Interviewer: The target is molybdenum cofactor biosynthesis protein MoaE, from Actinomycetes: MSVVHTAVSAQPLQPAQAEAEVWSAECGGVVLFCGIVRDHDGGKPVGRLSYTAHPSAEQVLAEVCAEVARKHQVRVWAAHRTGSLEIGDHALVAACASAHRAEAFAACAELIEQIKAQVPIWKEQFYTDGSKDWVGLS

The starting nanobody, numbered sequentially like the target, is: EVQLVESGGGVVQPGGSLRLSCAASGFTSSKKWDYWYRQAAGIERELIATIANRGFTLYVDSVKGRFTISRDNSENTMYLQMNSLRAEDTGLYYCARLDLGDGPRVYWGQGTLVTVSS

Backbone model:
């Protein structure tokens, strides 16, 4: 029904905060998604990565979240990390809460796809062999 | 070689309509975000409309419901349909593109002037 929080943030993301804030007393279901930096991509070991956001990214994220919240009648929390990240860091945290689990799952699945498709944030991956790639979201 | 060129600006009465075009050439990437900005005299350039990589659109409140951004990928052109024009819409209109080709870059057009006056 509403967007609880959206951010594009250089600060570490807190999944527990998303779970706690997205819930309300009417909600019987919460779905949390964590996009986490892996130690491998494209068959190559990843050393570190960096996320950069276009100035429009926060507004696009907020509007994507609002549309998902309205369409599915759920509460939405989402934040994307920017800056330097290491293996195990959270790049994206998103949560959807609703009265029943079906809406929360459907909303979260759509939310993640829309964030990856629409929000202008990209990553630069630095591999352990010293090479790097430019990659869009994911 | 990479270029954005606006057209369609002009003089129009309050309540009138204009359609701006932004022709893109030299871009090879399919991952792009397109924007319209406007700049009134003495004011910083303002983002007014966005069409995201997969077609999601958004607008600032002052133009919402009056302006429509669209994109024709087959013609490499984006558009801004401006309806119910007001004197405060007068300004220089720029298109811009974030392109993720061989690294992320923002490209700008040169601008097209829109004047709303009786």
């Amino acid at each position: 029904m509403s967007v609880v929080h959206t951010a594009v943030s250089a600060q570490p993301l807190q999944p527990a905060q998303a779970e706690a804030e997205v819930w309300s007393a009417e909600c019987g279901g919460v779905v949390l998604f964590c996009g986490i930096v892996r130690d491998h991509d494209g068959g190559k070991p990843v050393g570190r990565l960096s996320y950069t956001a276009h100035p429009s990214a926060e507004q696009v994220l907020a509007e994507v979240c609002a549309e998902v919240a309205r369409k599915h009648q759920v509460r939405v929390w989402a934040a994307h990390r920017t800056g330097s990240l290491e293996i195990g860091d959270h790049a994206l945290v998103a949560a959807c809460a609703s009265a029943h689990r079906a809406e929360a799952f459907a909303a979260c699945a759509e939310l993640i796809e829309q964030i990856k498709a629409q929000v202008p944030i990209w990553k630069e991956q630095f591999y352990t062999d010293g090479s790097k790639d430019w990659v869009g979201l994911s | 070689e990479v270029q954005l060129v606006e057209s369609g600006g002009g003089v129009v009465q309050p309540g009138g309509s204009l359609r701006l075009s932004c022709a893109a050439s030299g871009f090879t990437s399919s991952k792009k975000w397109d924007y319209w900005y406007r700049q009134a005299a003495g004011i910083e350039r303002e983002l007014i409309a966005t069409i995201a990589n997969r077609g999601f659109t958004l607008y600032v409140d002052s133009v919402k419901g009056r302006f429509t951004i669209s994109r024709d990928n087959s013609e490499n052109t984006m558009y801004l349909q401006m309806n119910s024009l007001r004197a405060e819409d007068t300004g220089l209109y720029y298109c811009a593109r974030l392109d993720l080709g061989d690294g992320p870059r923002v490209y700008w057009g040169q601008g097209t002037l829109v004047t709303v006056s009786s």

Designer: All the structures and binding effects here come from computation, not measurement.

Interviewer: What does G55F/P104I do to the nanobody?

Designer: It ranks far lower than the start. Binder Gly55 originally grazes target Gln118, while Pro104 rests against the target's Trp122 and Trp134. The variant has no reliably predicted binding arrangement, and neither replacement can be blamed alone.

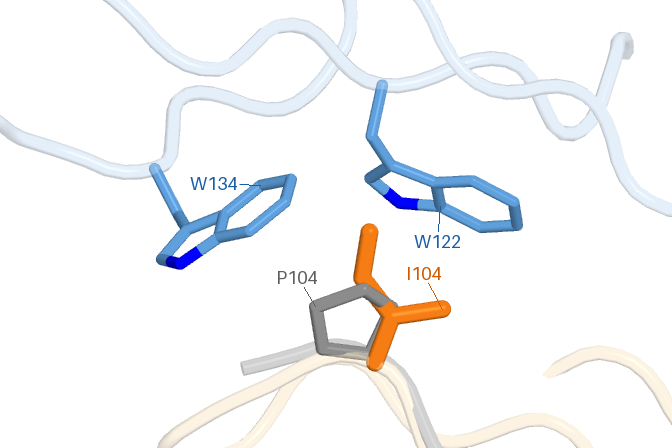
P104I beside target Trp122 and Trp134, with the old side chain gray, the new one orange and target residues blue. Only one of the repeated predictions is pictured each time, with dashes for its possible hydrogen bonds; the text goes by what most predictions agree on, which may be fewer bonds.

Interviewer: And N53Y/P104V?

Designer: That also ranks far lower. Binder Asn53 starts at the fringe of target Ala117 and Gln118, but the new contacts are uncertain. Both pairs remove Pro104, hinting, without proof, that its rigid ring suits the target's tryptophans.

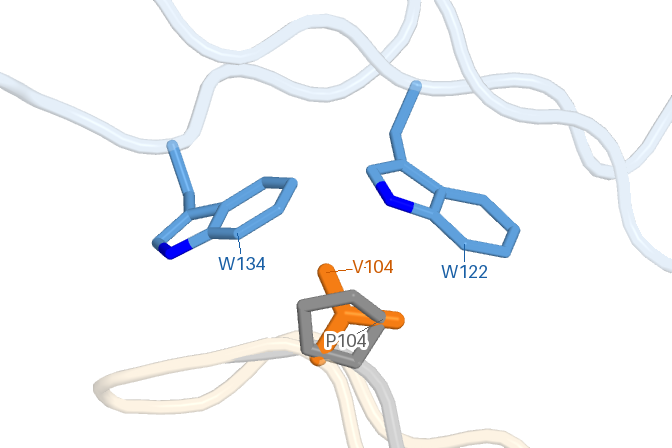
P104V beside target Trp122 and Trp134.

Interviewer: How does Y35R/N53D fare?

Designer: It is computed to be strongly unfavorable. Binder Tyr35 lies against target His54 and Ser56 and hydrogen-bonds to both. The variant trades that ring for a flexible cation and adds a negative charge at position 53. It cannot be placed confidently, so the cause stays open.

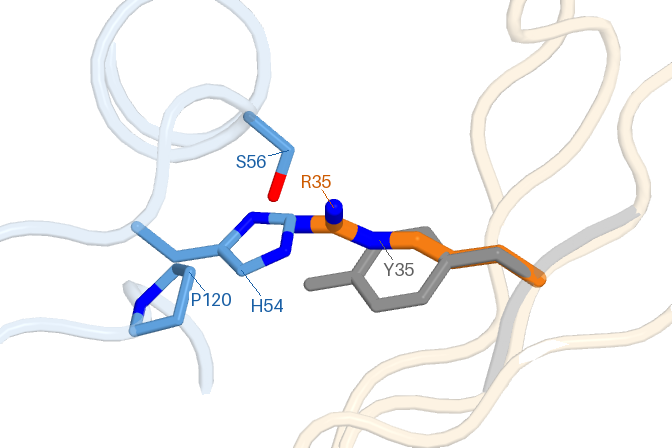
Y35R laid onto the earlier design's pose, with target His54, Ser56 and Pro120.

Interviewer: What about W33F/L58Q?

Designer: It ranks much lower. Binder Trp33 covers target Gln118, Val119 and Pro120 and hydrogen-bonds to the Gln118 backbone, while Leu58 meets target Gln59 and Val60. Phenylalanine lacks the indole's donor and glutamine is more polar than leucine. Either could matter, but there is no dependable complex to inspect.

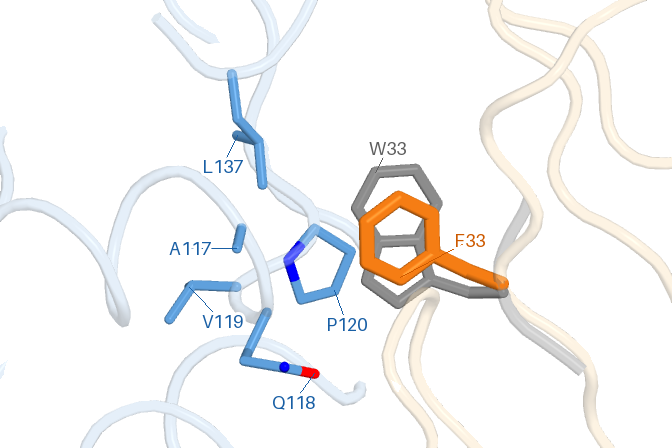
W33F among target Ala117, Gln118, Val119, Pro120 and Leu137.

Interviewer: What happens with N53F alone?

Designer: This replacement is computed to be unfavorable. Like asparagine, phenylalanine only brushes target Ala117 and Gln118, and binder Leu58 even gains contact with target Glu63. The contacts don't explain the decline.

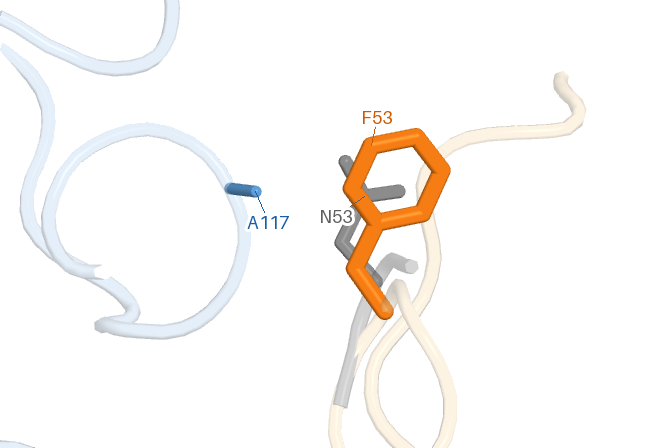
N53F beside target Ala117.

Interviewer: And F56S/Y59Q?

Designer: The pair ranks far lower, so the start remains the working design. Binder Phe56 sits against target Glu63, Val64 and Gln118, whereas binder Tyr59 hardly reaches target Gln59. Losing the broad nonpolar surface at 56 is a plausible cause, though it isn't isolated and the variant's placement is unresolved.

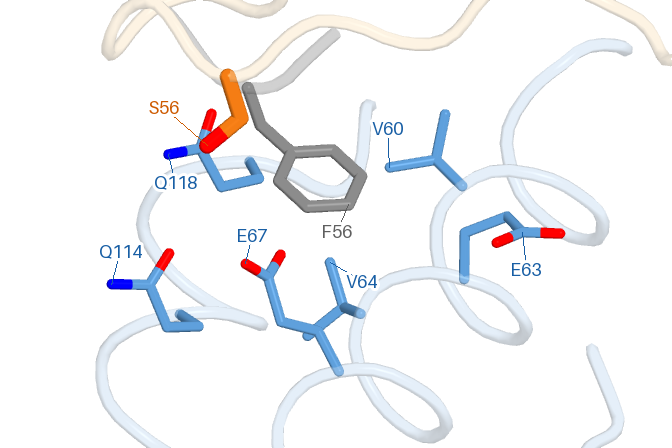
F56S laid onto the earlier design's pose, with target residues including Glu63, Val64 and Gln118.

Interviewer: Where does R54G/V106E land?

Designer: It ranks higher and becomes the working design. In CDR2, Arg54 leans on target Ala117; glycine instead makes a backbone-to-backbone hydrogen bond with it, keeping the backbone bond to target Gln118. In CDR3, Val106 only skims target His54, while glutamate hydrogen-bonds to it. Binder Gly55 also gains a backbone bond to target Gln118, and Leu58 reaches target Glu63. Glycine may let the loop settle closer, and glutamate offers histidine a polar partner, but their contributions can't be separated.

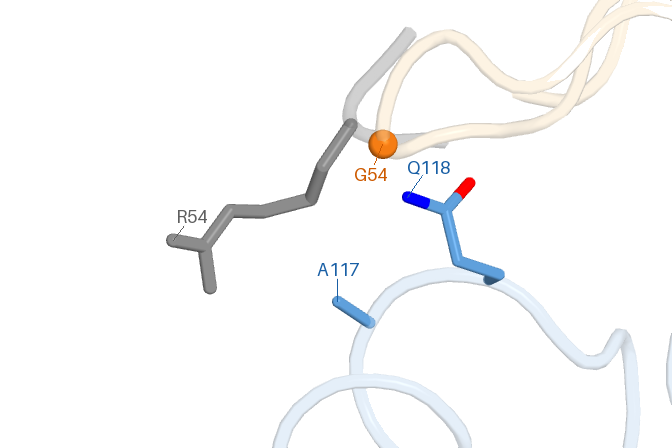
R54G beside target Ala117 and Gln118.

Interviewer: From there, what does W33L/L58K do?

Designer: It is computed to be highly unfavorable, with no trustworthy placement. Leucine cannot reproduce Trp33's hydrogen bond to the target's Gln118 backbone, and lysine brings charge where Leu58 meets target Gln59, Val60 and Glu63. Again these positions change together, so either may be responsible.

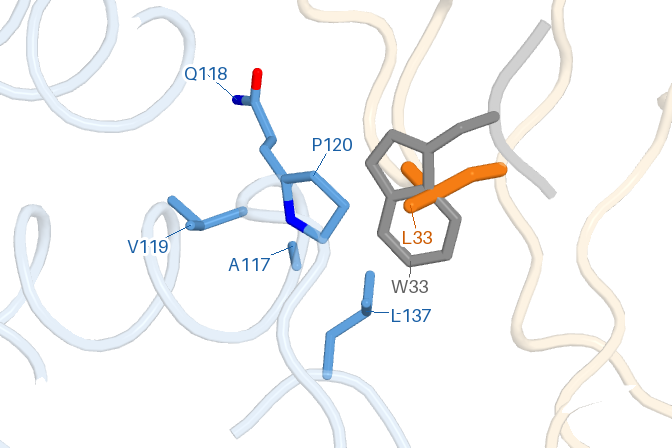
W33L among target Ala117, Gln118, Val119, Pro120 and Leu137.

Interviewer: And L58V by itself?

Designer: That ranks higher and is carried forward. Valine keeps leucine's contacts with target Gln59, Val60 and Glu63, and the backbone of binder Tyr59 gains a hydrogen bond to target Gln59. A shorter, still nonpolar side chain may let this stretch approach the target helix more closely.

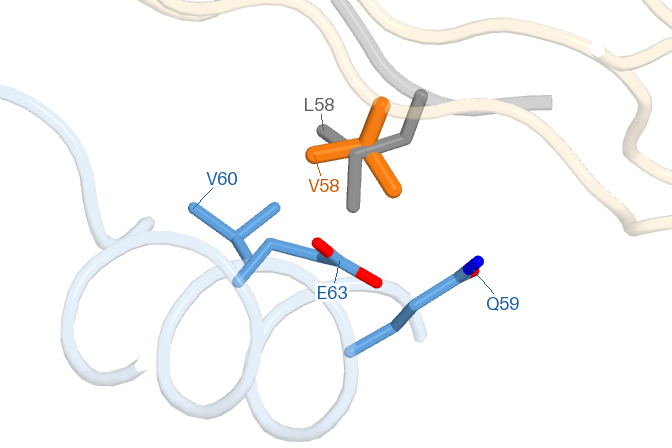
L58V against target Gln59, Val60 and Glu63.

Interviewer: What does Y35R do on its own?

Designer: It ranks far below the working design. Arginine still touches target His54, but loses tyrosine's hydrogen bonds and its contact with target Ser56. The rigid ring probably positions its hydroxyl in a way arginine cannot imitate.

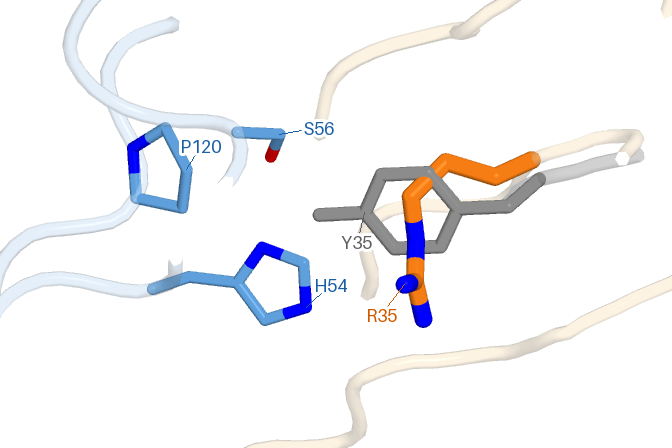
Y35R near target His54, Ser56 and Pro120.

Interviewer: How about G103N?

Designer: It ranks about the same and isn't kept. Binder Gly103 grazes target Trp134, and asparagine forms a hydrogen bond to it. An added bond need not improve predicted binding, perhaps because it displaces bonds to water.

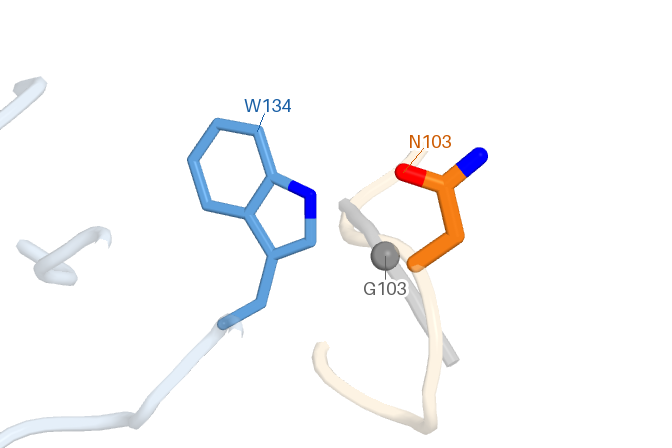
G103N beside target Trp134.

Interviewer: What comes of A52L/F56D?

Designer: It is computed to be strongly unfavorable. Binder Ala52 contacts target Gln118, and leucine there also reaches target Val60, which binder Val58 stops touching. Phe56 spans target Glu63, Val64, Glu67 and Gln118, with a backbone bond to the last; aspartate holds no steady contact. Repulsion from the glutamates is plausible, though crowding by Leu52 could contribute.

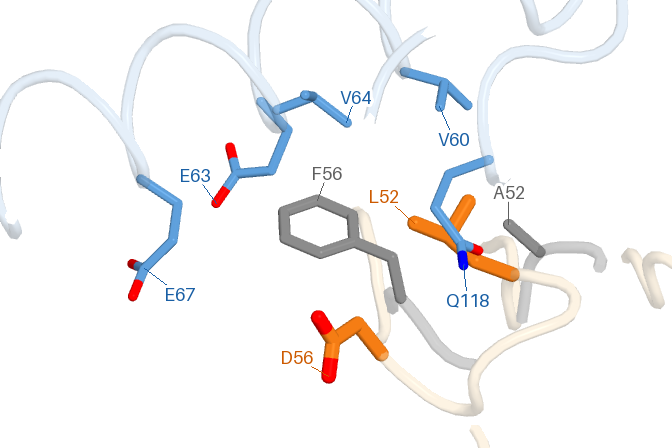
A52L/F56D with target Val60, Glu63, Val64, Glu67 and Gln118.

Interviewer: And G103V?

Designer: The ranking is essentially unchanged, so glycine stays. Valine likewise only skims target Trp134, suggesting that this binder position is tolerant and peripheral.

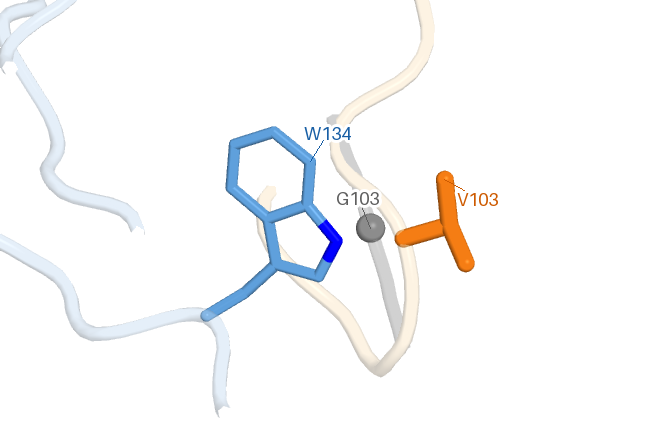
G103V beside target Trp134.

Interviewer: How does F56L/T57R compare?

Designer: It ranks higher, and both replacements join the working design. Leucine preserves phenylalanine's contacts with target Glu63, Val64, Glu67 and Gln118, including the backbone bond, so an aromatic ring appears unnecessary. Binder Thr57 has no persistent contact, while arginine just reaches target Glu63. Charge attraction may help, but neither replacement can take the credit alone.

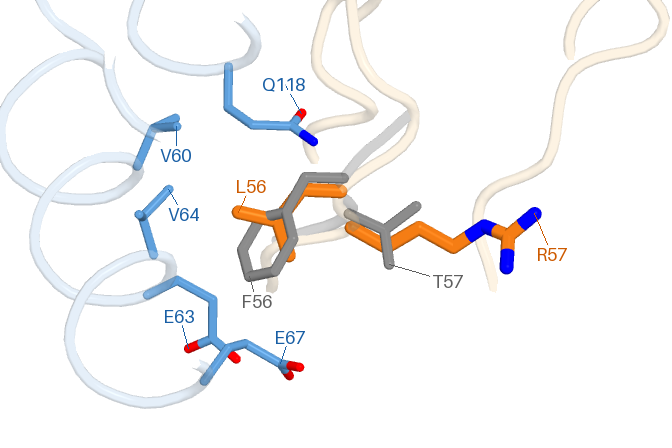
F56L/T57R with target Val60, Glu63, Val64, Glu67 and Gln118.

Interviewer: What about Y35R in this background?

Designer: It ranks far lower, and tyrosine stays. This time arginine both touches and hydrogen-bonds to target His54, yet tyrosine's interactions with target Ser56 are still missing. Engaging the histidine alone appears insufficient.

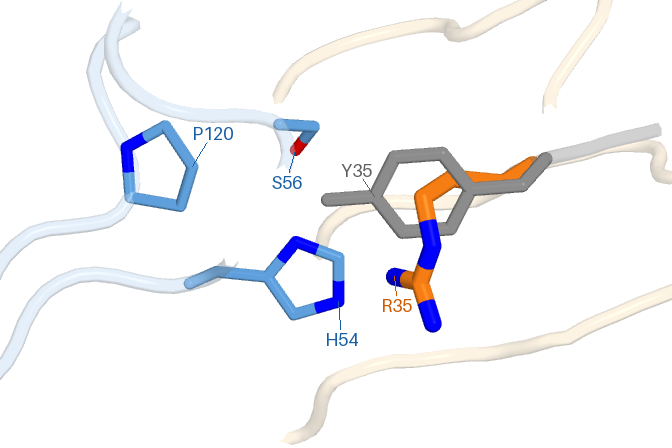
Y35R near target His54, Ser56 and Pro120.

Interviewer: Which design is best overall?

Designer: The one carrying R54G/F56L/T57R/L58V/V106E, which ranks far higher than the start and has a confidently predicted interface. Its sequence is: EVQLVESGGGVVQPGGSLRLSCAASGFTSSKKWDYWYRQAAGIERELIATIANGGLRVYVDSVKGRFTISRDNSENTMYLQMNSLRAEDTGLYYCARLDLGDGPREYWGQGTLVTVSS

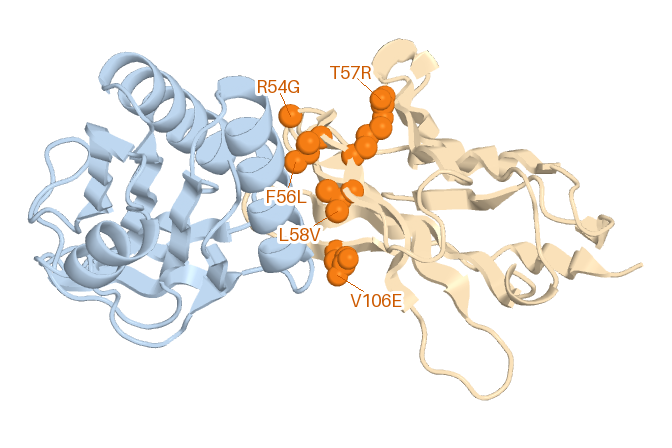
The final complex, with the target pale blue, the binder pale orange and side chains that differ from the start as orange spheres.

Interviewer: So what does this target want from a binder?

Designer: The predictions favor an aromatic, hydrogen-bonding CDR1: most clearly Tyr35 against target His54 and Ser56, and probably Trp33 over target Gln118 to Pro120. In CDR2, they favor modest nonpolar side chains, Leu56 and Val58, along the target helix bearing Val60 and Val64. The best design also keeps a small Ala52, places Arg57 near target Glu63, and uses the backbones of Gly54 and Gly55 to bond with the target's Ala117–Gln118 stretch. In CDR3, Leu98, Leu100 and Pro104 cover the target's Trp122–Trp134 pair, while Glu106 hydrogen-bonds to target His54.

The predictions argue against arginine at binder position 35 and phenylalanine at 53, and show no gain from asparagine or valine at 103. On the weaker evidence of paired replacements, they also discourage removing Trp33 or Pro104, or putting polar or charged side chains at 56 and 58.